Student: The target is a DinB family protein from Flavobacterium, possibly just one domain of it. What is the site like?

Tutor: It spans helices, strands and loops, mixing hydrophobic and charged side chains. All structures and outcomes here are computed, with no experiment to confirm them.

Student: Here is the target: MIHFYAYQIEEIIKETKKSHLININWDYSFKSSADKWSKSEVMGHLIDSAINNLRRFTESQFSEKPYLVTAYNQDELVRVNKYQKKKFEDLLKLWCQLNKQIAFILKDVSEEQLKTKINLYDLSICDLEFLIEDYITHMRHHLKQIFEE

And the starting 65-residue minibinder: MTPEERRERRERRAAREYVRRRFGDRGYSEDELDRAAEFVYEALRDSPAGRTVDEAVREPLWKLF

Folding the sequences together gives this model.
């Protein structure tokens, strides 16, 4: 039940490490065009997602309600962090550690905390559980983009 | 009823069903659910044809994730 989200993230980490090992010889820095992210840049975006959502999942537990969620500039963060210039292995390690911390804190989130109201643009009726579910869904989407496209 | 009126009625029903499914047991008031259904309807109305309600709602939200 409540440990279900932490378990899913832990399984995703394991699956991702295996997928990288199976595909160790891929060129993760390949760009099909200048305006499309490479596989390394997609992993970098997942690092940014993990950073921002770790902040949201922790701060929402002690902030005023409803907790305000704001967008971050995905393209600029990928550019400024220079993920295109980094080894995929190093990006994978950082992504893994961030998600291990997320899984760790999610193990202790109570059913009451999952109902914490979140202000998400004009959709004022989402809660922390909705945010966690969509974080995992978004992560799976981009991992498929890396390993299955 | 015009074709446009039939489409609007169908889409508003789909939006209400989506909101009830995702949020119906989380303690929100009927007014809160009605506002959320309006948001979902607008997302669906403004989507390319053939999108599911989930796809129409998800795309704007994934700018946050």
């Amino acid at each position: 039940m409540i440990h279900f989200y932490a378990y899913q993230i832990e399984e995703i980490i394991k699956e991702t490490k295996k997928s990288h090992l199976i595909n160790i010889n891929w060129d993760y820095s390949f760009k099909s065009s200048a305006d499309k992210w490479s596989k390394s840049e997609v992993m970098g975006h997942l690092i940014d997602s993990a950073i921002n959502n770790l902040r949201r999942f922790t701060e929402s537990q002690f902030s005023e309600k409803p907790y305000l969620v704001t967008a971050y500039n995905q393209d600029e963060l990928v550019r400024v962090n220079k993920y295109q210039k980094k080894k995929f292995e190093d990006l994978l390690k950082l992504w893994c550690q961030l998600n291990k911390q997320i899984a760790f804190i999610l193990k202790d989130v109570s059913e009451e905390q999952l109902k914490t109201k979140i202000n998400l643009y004009d959709l004022s009726i989402c809660d922390l559980e909705f945010l966690i579910e969509d974080y995992i869904t978004h992560m799976r989407h981009h991992l498929k983009q890396i390993f299955e496209e | 009823m015009t074709p446009e009126e039939r489409r609007e009625r169908r889409e508003r029903r789909a939006a209400r069903e989506y909101v009830r499914r995702r949020f119906g047991d989380r303690g929100y008031s009927e007014d809160e659910l009605d506002r959320a259904a309006e948001f979902v309807y607008e997302a669906l109305r403004d989507s390319p044809a053939g999108r599911t309600v989930d796809e129409a709602v998800r795309e704007p939200l994934w700018k946050l994730f």

Each candidate puts mutations into the template, the best binder so far. Binder R26 forms a salt bridge with target D127. Quick sanity check on R26→S: predicted gain, loss, or wash?

Tutor: A large gain, making this the template. Serine hydrogen-bonds to D127, and binder F23 adds contacts with target L123 and D127. A short side chain probably lets the loop settle closer.

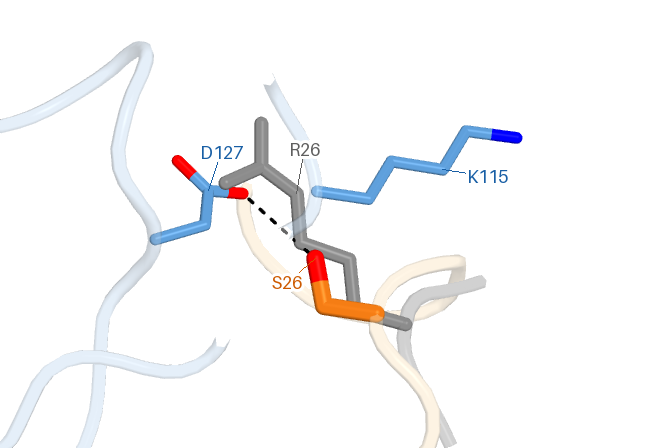
R26→S beside target K115 and D127, with the old side chain gray, the new orange and target residues blue. These views use one predicted model apiece and draw its polar contacts as dashes; the description keeps to bonds found in a majority of the models.

Student: Loop residue D25 grazes target K115. True or false: D25→Y changes predicted binding very little.

Tutor: False; it deteriorates sharply, so the template stays. Tyrosine finds no lasting contact, though losing so faint a touch hardly explains the drop.

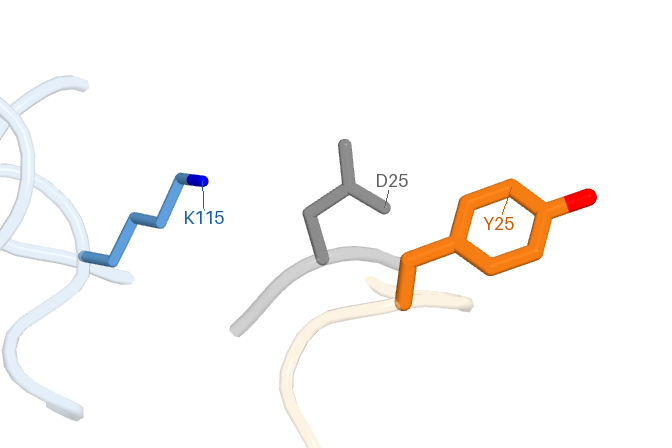
D25→Y near target K115.

Student: Y28 rests against target K117, I125 and C126 and hydrogen-bonds to the target backbone; V57 touches target F130. Suppose Y28→Q + V57→L were present. Would predicted binding be poorer?

Tutor: Yes, much poorer, with no reliable placement of the binder. Losing the ring or crowding F130 could be responsible.

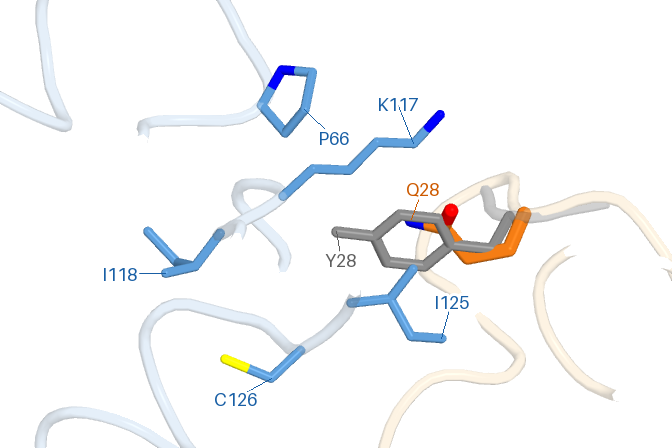
Y28→Q overlaid on the earlier pose, near target K117, I125 and C126.

Student: Y28 keeps those contacts in the template, and E32 skims target I125. What's the verdict on Y28→F + E32→D?

Tutor: Favourable: predicted binding improves, and both carry forward. Phenylalanine keeps the packing without the hydrogen bonds, and aspartate settles against I125. The hydroxyl seems dispensable, but neither mutation can be credited separately.

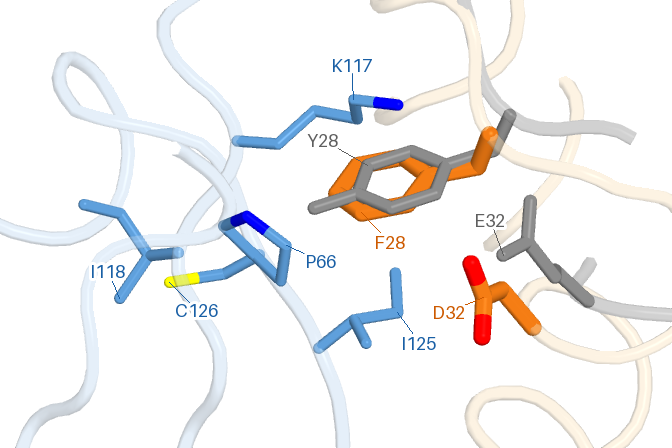
Y28→F + E32→D with target K117, I125 and C126.

Student: R58 lies against target F130 and forms salt bridges with E133 and D134. True or false: R58→I would boost predicted affinity.

Tutor: False; it plummets, and the pose becomes uncertain. A branched hydrocarbon probably suits this acidic patch poorly.

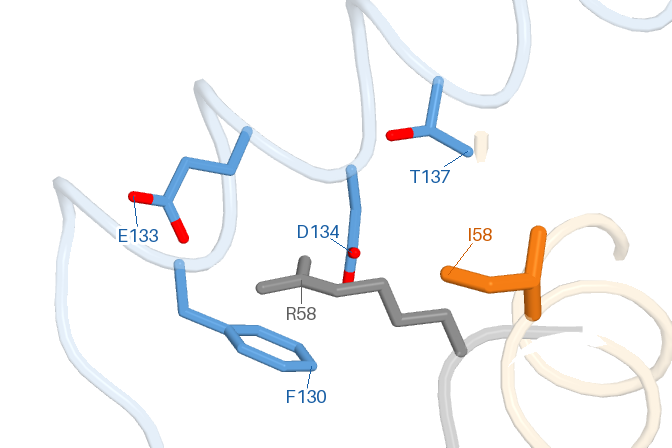
R58→I near target F130, E133 and D134.

Student: F28 covers target K117, I125 and C126, while R35 brushes the stretch around target S124. F28→I + R35→N: predicted gain, loss, or wash?

Tutor: Loss. Isoleucine reaches only I125, and asparagine just skims S124. Reduced coverage may matter, though the effects are entangled.

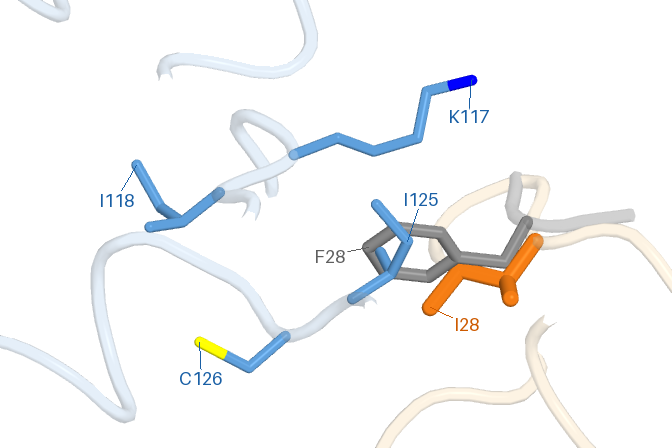
F28→I near target K117, I125 and C126.

Student: R22 forms salt bridges with target D127 and E133 and touches F130, which binder D54 grazes. True or false: R22→N + D54→E leaves modelled binding much the same.

Tutor: False; it weakens greatly, with no dependable pose. Removing a positive charge beside those acids is a plausible cause, though unproven.

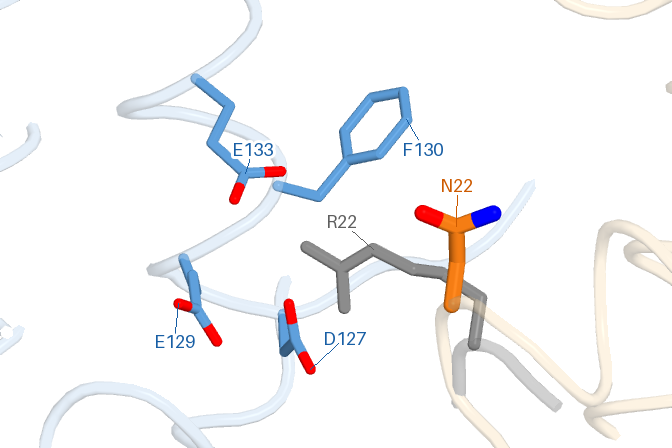
R22→N near target D127, F130 and E133.

Student: S26 hydrogen-bonds to target D127. With S26→K, would we expect a poorer binder?

Tutor: Yes, a poorer one. Lysine forms salt bridges with target D127 and E129, but binder R22 and F23 lose contacts. Like the original arginine, it may be too long to let its neighbours settle.

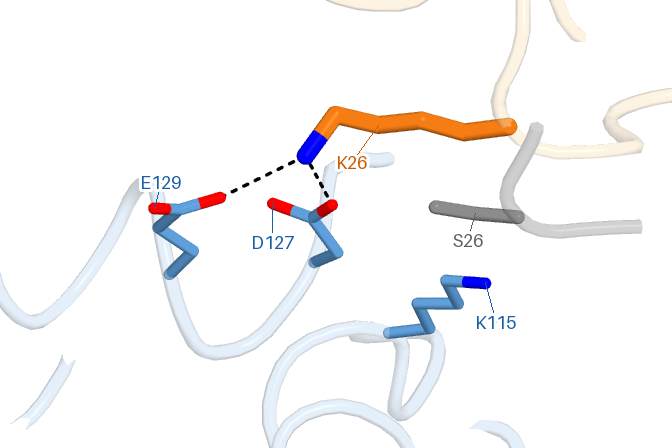
S26→K with target K115, D127 and E129.

Student: Back to R58, paired with target E133 and D134. What's the verdict on R58→Q?

Tutor: Favourable in the prediction, and it joins the template. Glutamine lies against target F130, D134 and T137, hydrogen-bonding to the last. Given isoleucine's result, this position seems to need polarity more than charge.

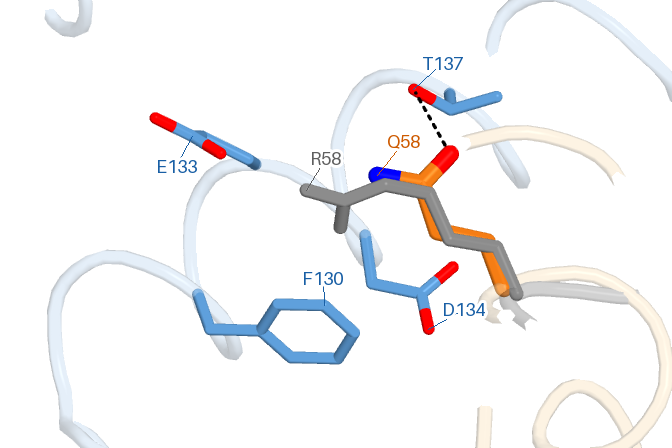
R58→Q with target F130, D134 and T137.

Student: S29 has no stable target contact; K63 touches target L123, and its backbone hydrogen-bonds to Q74. True or false: S29→D + K63→P would raise predicted affinity.

Tutor: True, and both are kept. Aspartate makes no lasting contact, and proline retains the Q74 bond. Proline might stiffen the binder's end, but the contacts don't explain the gain.

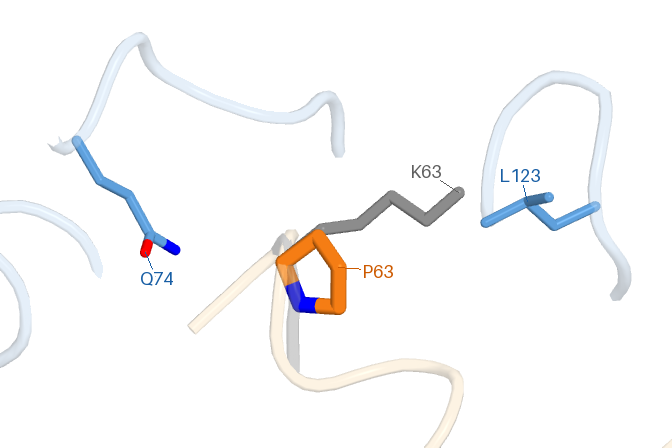
K63→P near target Q74 and L123.

Student: R35 now hydrogen-bonds to the backbone of target Y121 and S124. F65 nestles among target N53, L131, D134, Y135 and H138. R35→V + F65→L: predicted gain, loss, or wash?

Tutor: A heavy loss, without a trustworthy pose. Valine cannot make those side-chain bonds, and leucine offers less surface; either could matter.

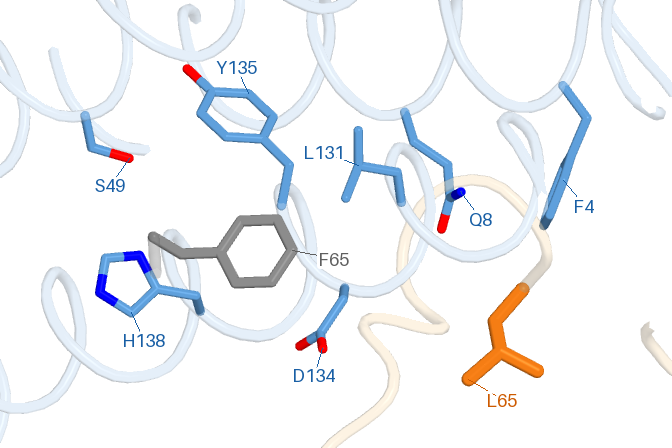
F65→L overlaid on the earlier pose, near target L131, Y135 and H138.

Student: A36 sits against target I125, and L61 against L120, L123 and F130. True or false: A36→T + L61→I hardly changes predicted binding.

Tutor: False; it falls steeply. Threonine bonds to the I125 backbone, isoleucine trades L123 for D134, and binder R35 loses its hydrogen bonds. Branching near the backbone may disturb the fit at either position.

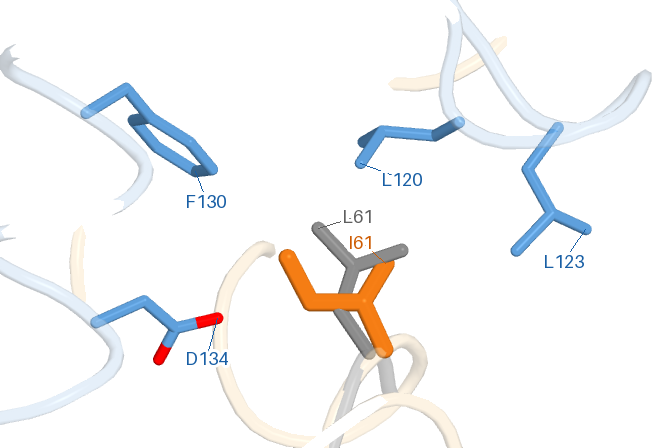
L61→I with target L120, L123, F130 and D134.

Student: Suppose R35→K + L61→I were present, altering that backbone-binding arginine and the leucine beside target L123. A poorer binder?

Tutor: Yes, far poorer by prediction, and its placement is uncertain. Lysine keeps the charge but may not match arginine's forked hydrogen bonding. L61→I could also contribute.

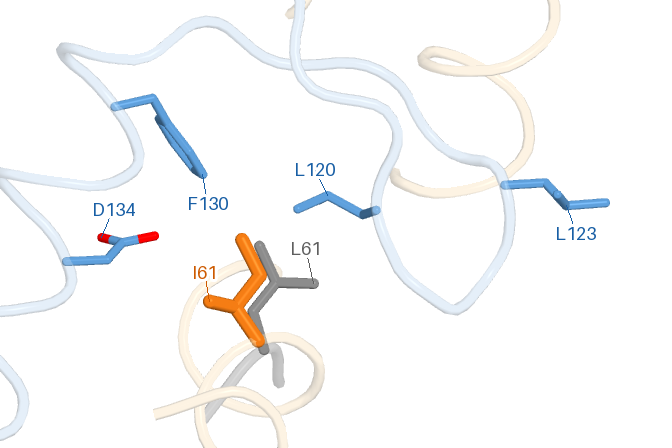
L61→I near target L120, L123 and F130.

Student: What's the verdict on A36→T alone, where alanine meets target I125?

Tutor: Unfavourable, with much weaker predicted binding. Threonine touches target S124 and bonds to the I125 backbone, yet binder R35 again loses its hydrogen bonds. The extra bulk probably pushes the helix out of place.

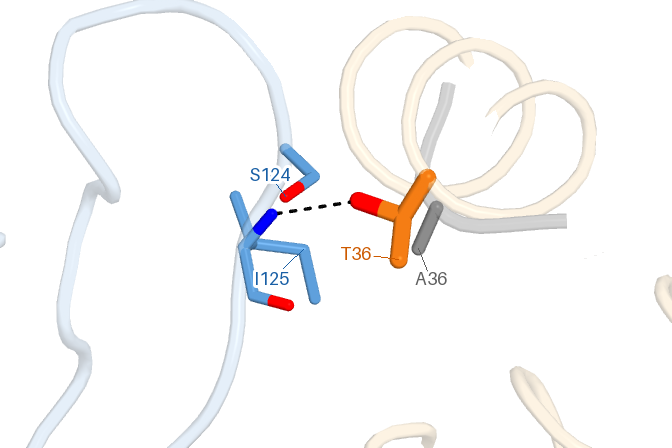
A36→T with target S124 and I125.

Student: D25 now rests against target K115. True or false: D25→P would boost computed affinity.

Tutor: False; it stays about level, so the template stands. Proline only skims K115, while the backbone of binder G27 bonds to target K117. The negative charge seems inessential.

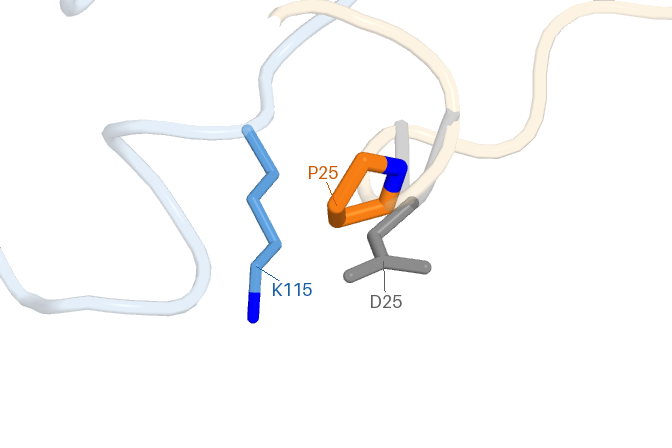
D25→P near target K115.

Student: D32 touches target I125, and V57 touches F130. D32→V + V57→L: predicted gain, loss, or wash?

Tutor: A large loss, with no convincing pose. Both candidates carrying V57→L fare badly, which casts suspicion on it without isolating it.

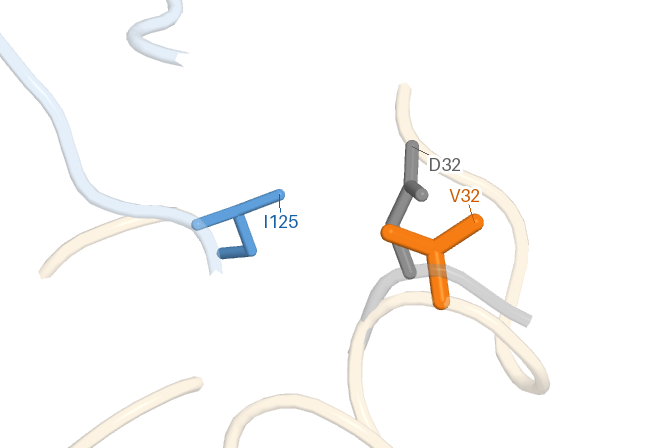
D32→V overlaid on the earlier pose, near target I125.

Student: D25 meets target K115, and F28 spans K117, I125 and C126. True or false: D25→E + F28→H makes little predicted difference.

Tutor: False; binding deteriorates badly. Glutamate holds no contact, histidine keeps only I125, and binder S26 loses its bond to target D127. A smaller, more polar ring may anchor the loop poorly, though glutamate could share the blame.

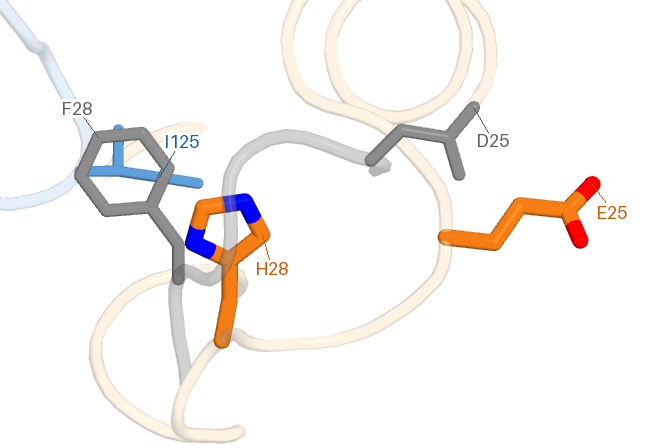
D25→E + F28→H with target I125.

Student: Suppose R35→V alone replaced the arginine bonded to target Y121 and S124. Would predicted binding be poorer?

Tutor: Yes, drastically, and the pose becomes unreliable. Those backbone bonds likely matter. This mutation could account for the earlier loss with F65→L, leaving that one's effect unknown.

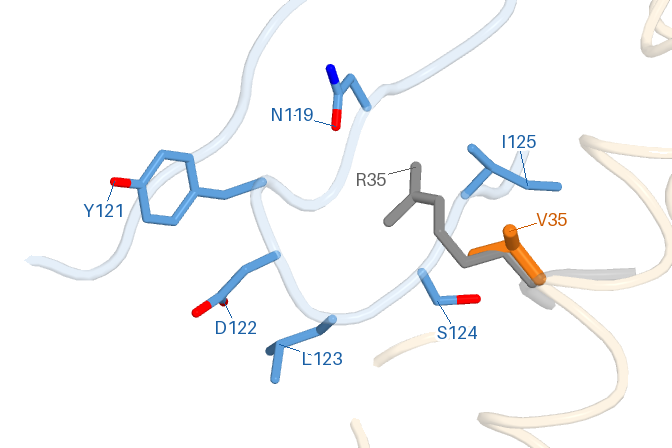
R35→V overlaid on the earlier pose, near target Y121 and S124.

Student: Which design is best overall?

Tutor: The template carrying R26→S + Y28→F + S29→D + E32→D + R58→Q + K63→P. It is predicted to bind far better than the start, with a confidently modelled interface.

Its sequence is: MTPEERRERRERRAAREYVRRRFGDSGFDEDDLDRAAEFVYEALRDSPAGRTVDEAVQEPLWPLF

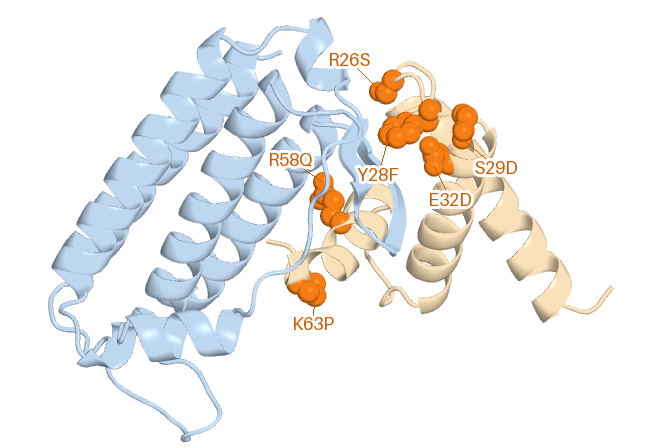
The final complex, with the target pale blue, the binder pale orange and side chains changed from the start as orange spheres.

Student: So what does this target want from a binder?

Tutor: The predictions favor hydrophobic cover for target I125 and F130, supplied by binder F23, F28, A36, V57 and L61, with position 36 kept small. Around that, they favor well-placed polar groups: serine at 26 for target D127, arginine at 35 for the Y121 and S124 backbone, glutamine at 58 for T137, and probably arginine at 22 for E133. Binder W62, L64 and F65 also make broad contact, with both aromatics meeting target H138, though none is tested alone.

They disfavor long positive side chains at 26, tyrosine at 25, valine at 35, threonine at 36 and isoleucine at 58. Smaller residues at 28, leucine at 57 and isoleucine at 61 look risky, but appear only in pairs. An extra salt bridge or hydrogen bond is not expected to help if it costs neighbouring contacts.